Mutating a nanobody against a bacterial DUF3047 domain-containing protein

Target, the DUF3047 domain-containing protein: MPRTTLSIAATAFLAALSIGSAFGQASKVVGEKAMFDDLPSPQFSGGGKDKAFKPKDWLEIETKLKISLAPEPPSKTADKITVKWYIAVKNPDKAGTYFLLTKTIDHVNVPLEEDIYCSVYLSPASIKRLTGSDKGGKNAVDLVGYEVLVGGEKKFEETNKNKVGWWNTSSDKISRSEVVPLLSKAETPFSNMWWDRYAEVSADKP

Starting nanobody (both chains numbered sequentially): QVQLQESGGGLVQAGGSLRLSCAASGNTKSFRKMGWYRQAPGKEREFVAAIRKDGDTHYADSVKGRFTISRDNAKNTVYLQMNSLKPEDTAVYYCASGGGAYWGQGTQVTVSS

Folding the sequences together gives this model.
Amino acid sequence: MPRTTLSIAATAFLAALSIGSAFGQASKVVGEKAMFDDLPSPQFSGGGKDKAFKPKDWLEIETKLKISLAPEPPSKTADKITVKWYIAVKNPDKAGTYFLLTKTIDHVNVPLEEDIYCSVYLSPASIKRLTGSDKGGKNAVDLVGYEVLVGGEKKFEETNKNKVGWWNTSSDKISRSEVVPLLSKAETPFSNMWWDRYAEVSADKP
Amino acid sequence: QVQLQESGGGLVQAGGSLRLSCAASGNTKSFRKMGWYRQAPGKEREFVAAIRKDGDTHYADSVKGRFTISRDNAKNTVYLQMNSLKPEDTAVYYCASGGGAYWGQGTQVTVSS
Repeated sequence: MPRTTLSIAATAFLAALSIGSAFGQASKVVGEKAMFDDLPSPQFSGGGKDKAFKPKDWLEIETKLKISLAPEPPSKTADKITVKWYIAVKNPDKAGTYFLLTKTIDHVNVPLEEDIYCSVYLSPASIKRLTGSDKGGKNAVDLVGYEVLVGGEKKFEETNKNKVGWWNTSSDKISRSEVVPLLSKAETPFSNMWWDRYAEVSADKP
Repeated sequence: QVQLQESGGGLVQAGGSLRLSCAASGNTKSFRKMGWYRQAPGKEREFVAAIRKDGDTHYADSVKGRFTISRDNAKNTVYLQMNSLKPEDTAVYYCASGGGAYWGQGTQVTVSS
């Protein structure tokens, strides 16, 4: 039977819509196990003074995500995606134990329906503090986990080892620590690197 | 400790093609991400193309569909195939490691109209 009220309902701005129906966006996140490796510092500095270039190794931890929104906005971007990082690094003072390092990074203008990278970093100085050496920082890392939030809701999580959510479990082996900071890409010399396949980090306003 | 050497630049007429090569030596961990940049006279150095060890590629919008980056991991060599060249593509082309730690000396590409 044709509903003669359908055109009126459309004119009444969705009077036919269900109560409690979300008029917002459904979201989906697909991601990979994070990878990590040493990344030499860029040959890039301001100032124009002649100094010998001696790159130091950073630790880069990264993952590749693909994000979908339905309905897709005209911009073809997600306004904000949050990635929470959980990195277990070896405790140099107590063998068999680990520091849990955490960082929450907000990303803006994230392209939809295509692969985009998100990353987090340890500086060479932080690696030296953890290991006694500014070399081989990747060897200090044991577990890498992350969560992805869209609209404040967790949509994806992954880990390189163990079961997802190990970062929430109390353990005598893993202690939350701020012994060294995890850094966003914006907080590193890689912030302005030419790789446009990384999700834009939200600007900090001091 | 890491050396990057470009080759294959030269003079070409508009609509022509060139293939650039970048041979890398030294610590191969630095070559997980490799790319090409260019700098025209009076302009800032700009991104052209990048490739990861697993073959994933990225291009600047200005070269998409005309340029193809590729790599031979056994030779530690990265290539840039440049087709349908325009006078606006005239620049010194630089090979770079990911993160920008190591750069070649550059090779001149000149596209005449």

All structures and outcomes here come from computation, not from measurement.

1. The first candidate has lysine in place of His58, a CDR2 residue that rests against the target's Arg197. It is predicted to perform far worse than the starting design, which remains the best design so far. No reliable binding pose emerges, perhaps because a flexible, charged chain cannot replace the ring's packing.

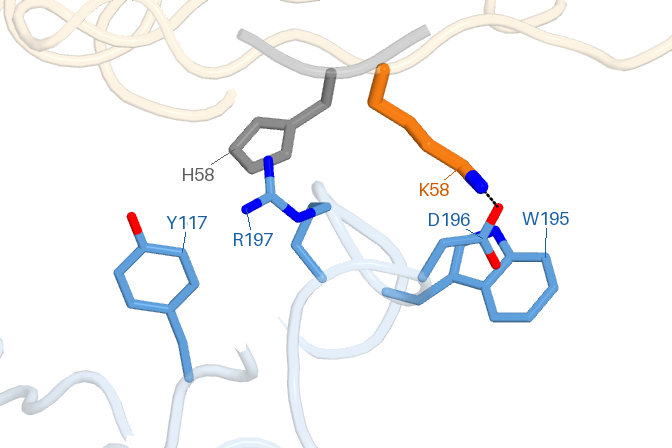
Lysine in place of His58 near target Asp196 and Arg197, with the old side chain gray, the new one orange and target residues blue. Only one of the repeated predictions is pictured each time, with dashes for its possible hydrogen bonds; the text counts only contacts that most of the models share.

2. With glutamate in place of His58, that same neighbor of target Arg197 becomes acidic. The modelled complex appears far less stable than the best design so far, and its pose is uncertain. Since both charges fare badly, histidine's shape probably matters more than charge pairing.

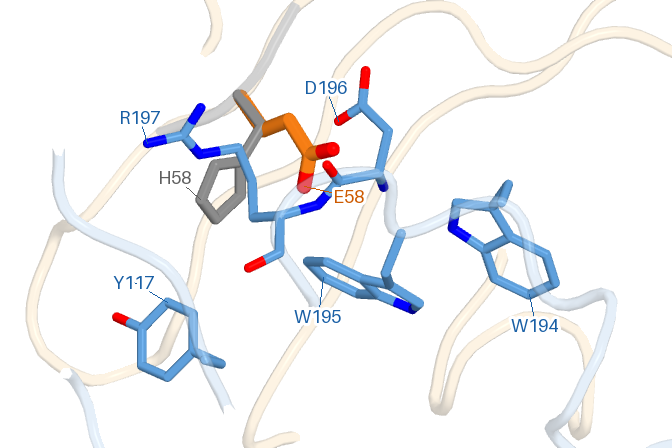
Glutamate in place of His58, overlaid on the earlier pose near target Asp196 and Arg197.

3. Next comes aspartate in place of Gly100, in CDR3, whose backbone hydrogen-bonds to the backbone of target Gln43. Predicted affinity is lower, and the nanobody cannot be placed with confidence. A side chain may disturb this close approach of the two chains.

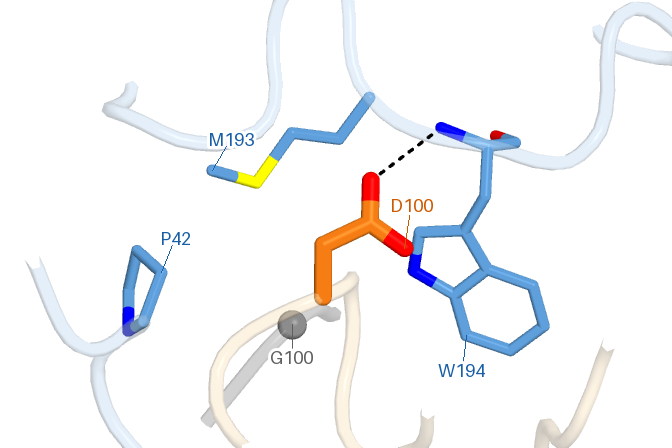
Aspartate in place of Gly100, near target Pro42, Met193 and Trp194.

4. This candidate has tryptophan in place of Lys53, a CDR2 residue with no lasting target contact. It is expected to perform worse and has no dependable pose. The contacts do not explain why.

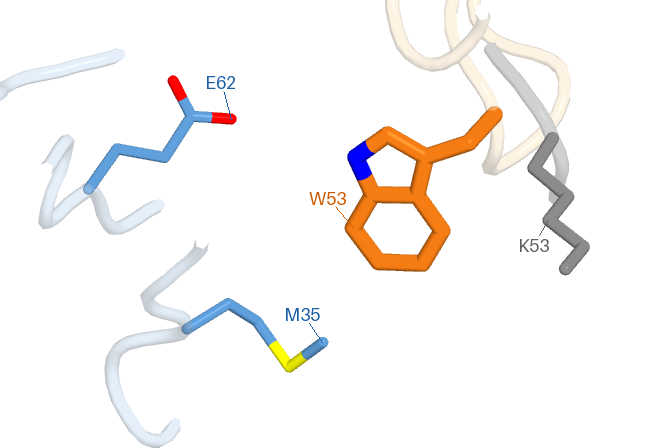
Tryptophan in place of Lys53, near target Met35 and Glu62.

5. Tyrosine goes in place of Ser97, a CDR3 residue that only grazes target Trp194. The computed complex appears less stable, and its arrangement is uncertain. There may be too little room for a ring here.

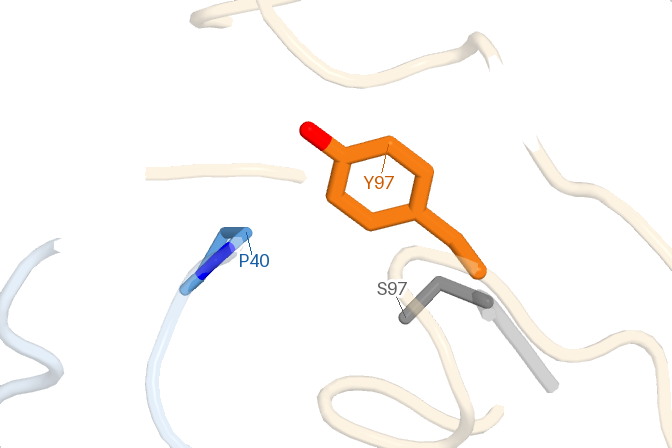
Tyrosine in place of Ser97, near target Pro40.

6. Now aspartate stands in place of Arg52. This CDR2 arginine forms a salt bridge with target Glu62, hydrogen-bonds to target Tyr117 and Tyr198, and lies against Tyr117. Predicted affinity is far lower, with no trustworthy pose. Aspartate is probably too short for these partners, and its charge would repel Glu62.

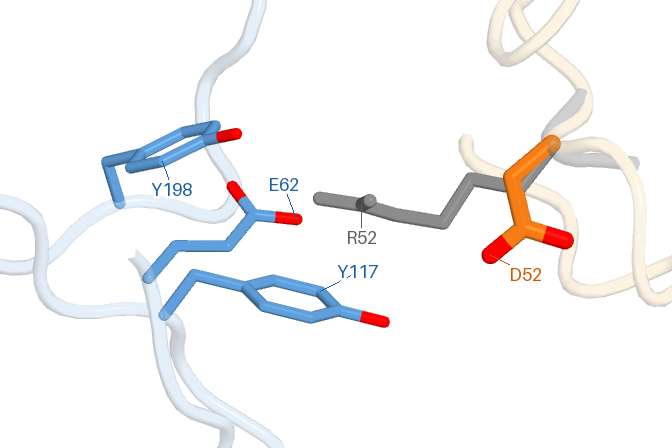
Aspartate in place of Arg52, overlaid on the earlier pose near target Glu62, Tyr117 and Tyr198.

7. Glycine in place of Ser97 removes the side chain at the position brushing target Trp194. The candidate is predicted to perform on a par with the best design so far, which stays unchanged. Glycine makes no consistent target contact, suggesting that serine contributes little and the position simply suits a small residue.

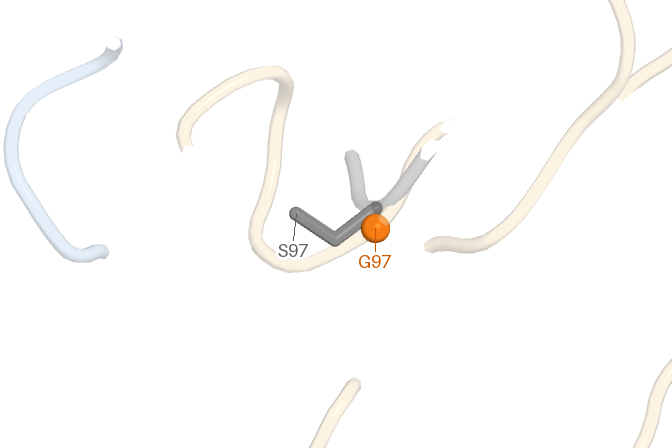
Glycine in place of Ser97, with no target residue close enough to draw.

8. In CDR1, aspartate goes in place of Thr28, which has no steady partner on the target. The modelled complex appears far more stable, and this becomes the best design so far. Asp28 itself only brushes target Pro40, but the nanobody's Lys29 now packs against target Asp38, and its Ser30 against Pro40. The benefit is probably indirect, with the loop settling onto this target strand.

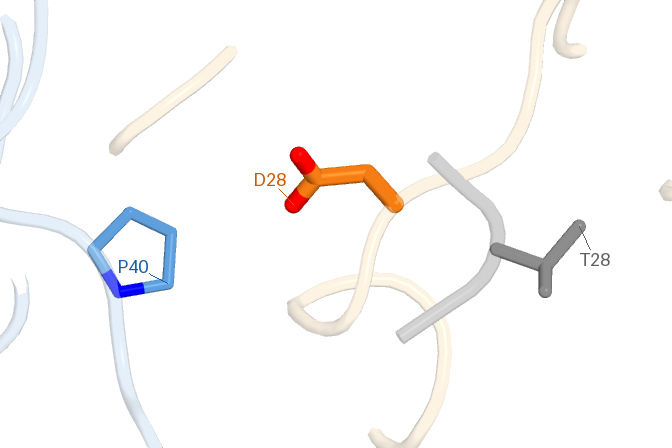
Aspartate in place of Thr28, near target Pro40.

9. With Asp28 carried forward, phenylalanine is tried in place of Gly100, the backbone partner of target Gln43. Predicted affinity is far lower, and no convincing pose is found. Both an acidic and an aromatic side chain have cost something here, so the backbone pairing may depend on glycine's small size or flexibility.

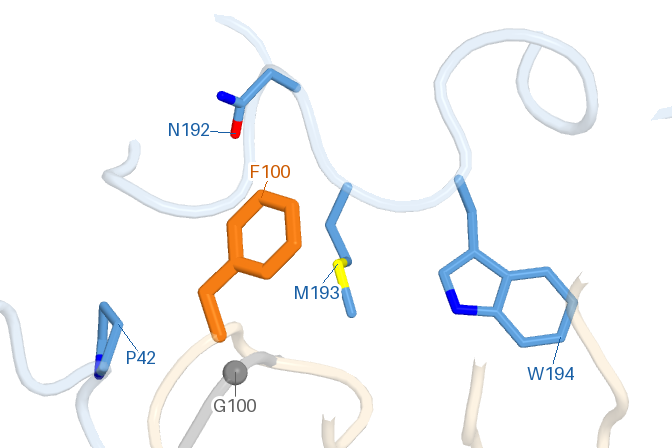
Phenylalanine in place of Gly100, near target Pro42, Asn192, Met193 and Trp194.

10. This candidate has alanine in place of Gly99, a CDR3 residue that lightly touches target Leu39, Pro42, Phe190, Met193 and Trp194. It is predicted to perform far worse. Ala99 packs against Phe190 and Met193, but the nanobody's Tyr37 loses its packing on Trp194. Its His58 trades a hydrogen bond to target Arg197 for one to Asp196 and gains contact with Trp194. The methyl group may shift the interface while filling too little space to compensate.

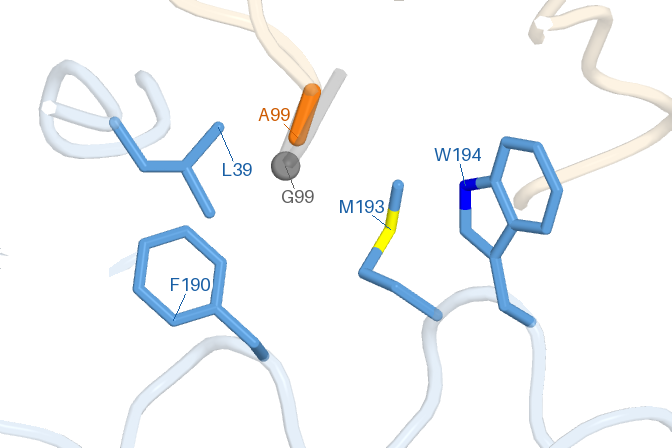
Alanine in place of Gly99, near target Leu39, Phe190, Met193 and Trp194.

11. Asparagine goes in place of Tyr102, a CDR3 residue lying against target Phe53. The computed complex appears far less stable. Asn102 only skims target Gln43, although the nanobody's Ala101 gains a backbone hydrogen bond to that residue. The new bond apparently cannot make up for the lost aromatic packing.

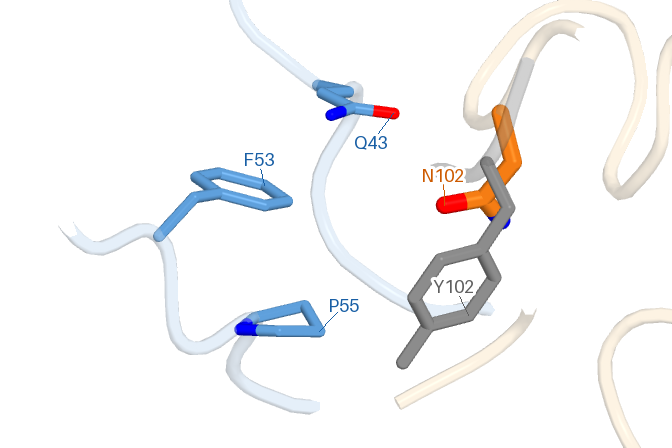
Asparagine in place of Tyr102, near target Gln43, Phe53 and Pro55.

12. Next is tyrosine in place of Arg32. This CDR1 arginine packs against target Asp37, forms salt bridges with it and Glu60, and hydrogen-bonds to the backbone of target Asp38. Predicted affinity is far lower, and the pose becomes unreliable. A neutral ring is probably a poor substitute for a positive charge among these acids.

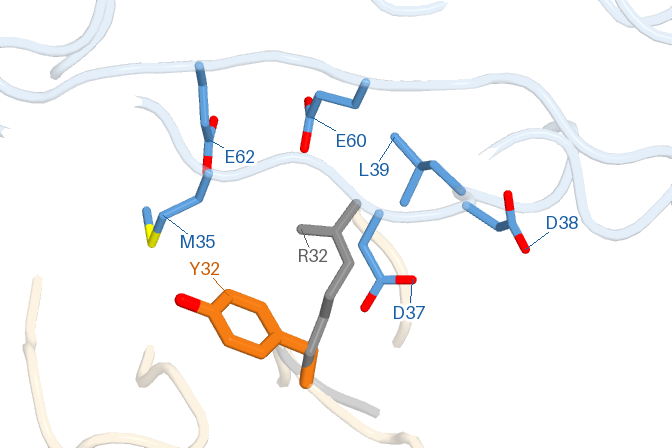
Tyrosine in place of Arg32, overlaid on the earlier pose near target Asp37, Asp38 and Glu60.

13. Phenylalanine goes in place of Gly99, which sits loosely beside the target's hydrophobic patch around Phe190 and Met193. The candidate is predicted to perform better and becomes the best design so far. Phe99 packs against target Leu39, Lys185, Phe190, Met193, Trp194 and Tyr198. The nanobody's Lys33 gains packing on Leu39 and its Arg52 on Trp194, while Arg32 loses its salt bridge to target Asp37 and Tyr37 its packing on Trp194. Unlike alanine, the ring seems to fill enough of the pocket to repay the rearrangement.

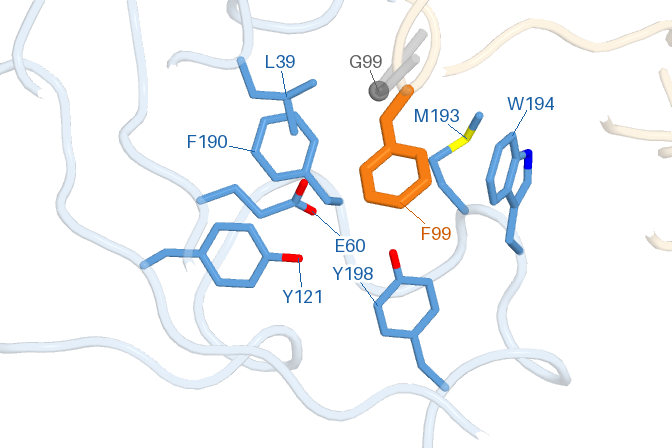
Phenylalanine in place of Gly99, among target Leu39, Phe190, Met193, Trp194 and Tyr198.

14. On the design carrying Asp28 and Phe99, valine goes in place of Tyr102, which rests on target Phe53. The modelled complex appears far less stable. Val102 keeps no steady target contact. The nanobody's Arg32 regains its salt bridge to target Asp37, but Lys33 loses target Leu39, and Tyr37 loses packing on target Met193 and a hydrogen bond to Trp194. Taken with asparagine, this suggests that the position needs the ring's reach, and that hydrophobicity alone is not enough.

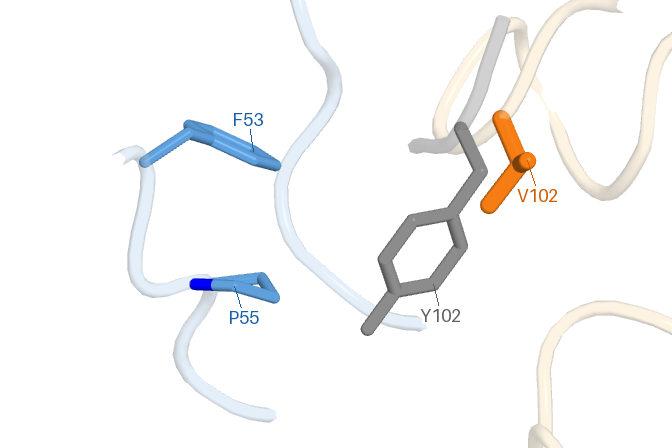
Valine in place of Tyr102, near target Phe53 and Pro55.

15. This candidate has methionine in place of Ser30, a CDR1 residue packed against target Pro40. Predicted affinity is far lower. Met30 still meets Pro40, but the nanobody's Lys33, Tyr37 and Phe99 lose their packing on target Leu39, Met193 and Lys185, respectively. The longer side chain may push the nanobody out of its close fit.

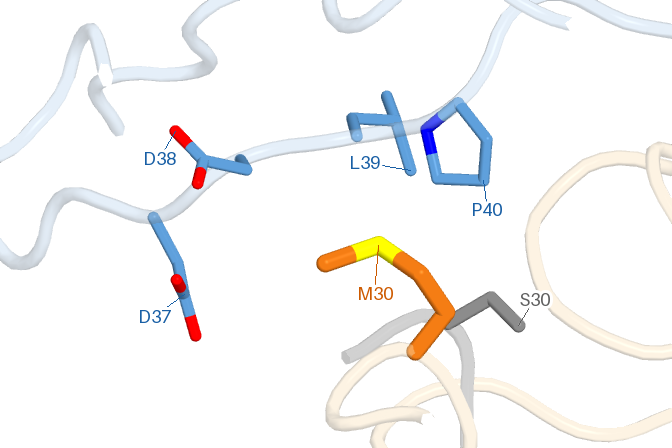
Methionine in place of Ser30, beside target Asp37 through Pro40.

16. In CDR2, threonine goes in place of Ile51, which has no regular contact with the target. The candidate is expected to perform about as well as the best design so far and is not carried forward. Thr51 only grazes target Trp194, so the position probably adds little to the interface.

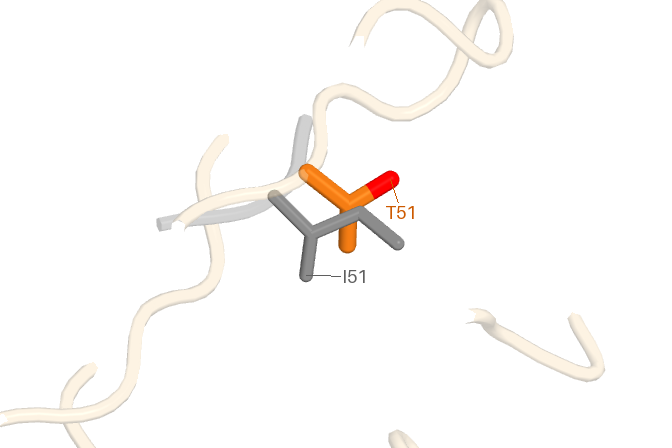
Threonine in place of Ile51, with no target residue close enough to draw.

17. Serine goes in place of Lys29, a CDR1 residue that forms a salt bridge with target Asp38 but also sits near the positively charged target Lys138. The computed complex appears more stable, and the mutation is kept. Ser29 packs against Asp38 and hydrogen-bonds to its backbone. This bond, together with relief from repulsion by Lys138, plausibly outweighs the lost salt bridge.

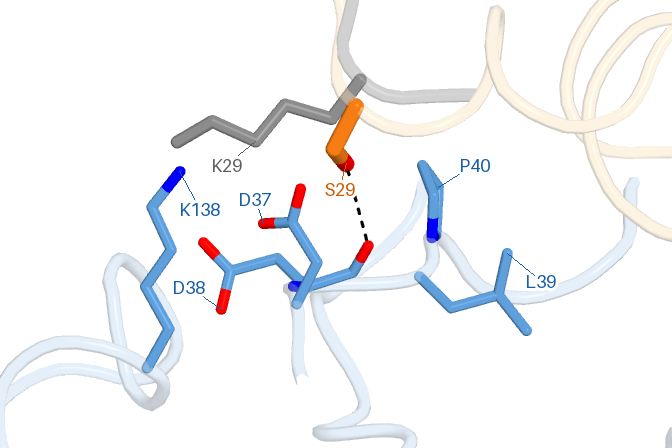
Serine in place of Lys29, near target Asp38 and Lys138.

The best design overall carries Asp28, Ser29 and Phe99. It has a confidently modelled interface and is predicted to bind far better than the starting nanobody.

Final nanobody: QVQLQESGGGLVQAGGSLRLSCAASGNDSSFRKMGWYRQAPGKEREFVAAIRKDGDTHYADSVKGRFTISRDNAKNTVYLQMNSLKPEDTAVYYCASGFGAYWGQGTQVTVSS

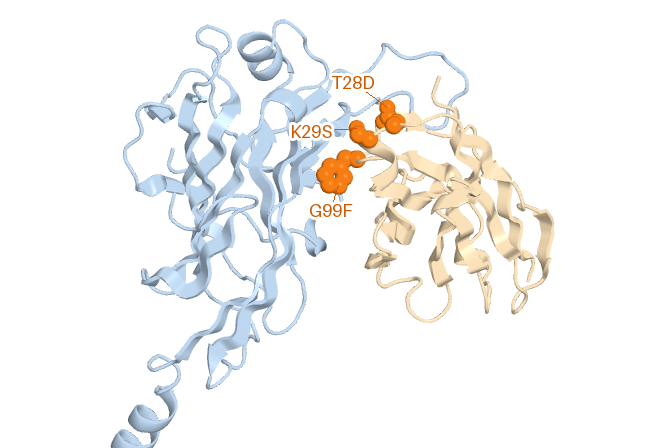
The final complex, with the target pale blue, the nanobody pale orange and the mutated side chains as orange spheres.

Against this target, the predictions favor long, positive side chains at nanobody positions 32, 33 and 52, facing target Asp37, Glu60 and Glu62. They also favor a large aromatic ring at 99, in the pocket lined by target Leu39, Phe190, Met193, Trp194 and Tyr198. Nanobody Tyr37 and Phe47 add contacts with Trp194, though neither was varied. In CDR1, the preference is for aspartate at 28 and small polar residues at 29 and 30, along the target strand from Asp38 to Pro40. His58 is best kept against target Arg197, Gly100 against the target Gln43 backbone, and Tyr102 near target Phe53 and Pro55.

The predictions argue against losing the arginines at 32 and 52, putting lysine or glutamate at 58, adding bulk at 30, 53, 97 or 100, shrinking Tyr102, or only partly filling the pocket with alanine at 99.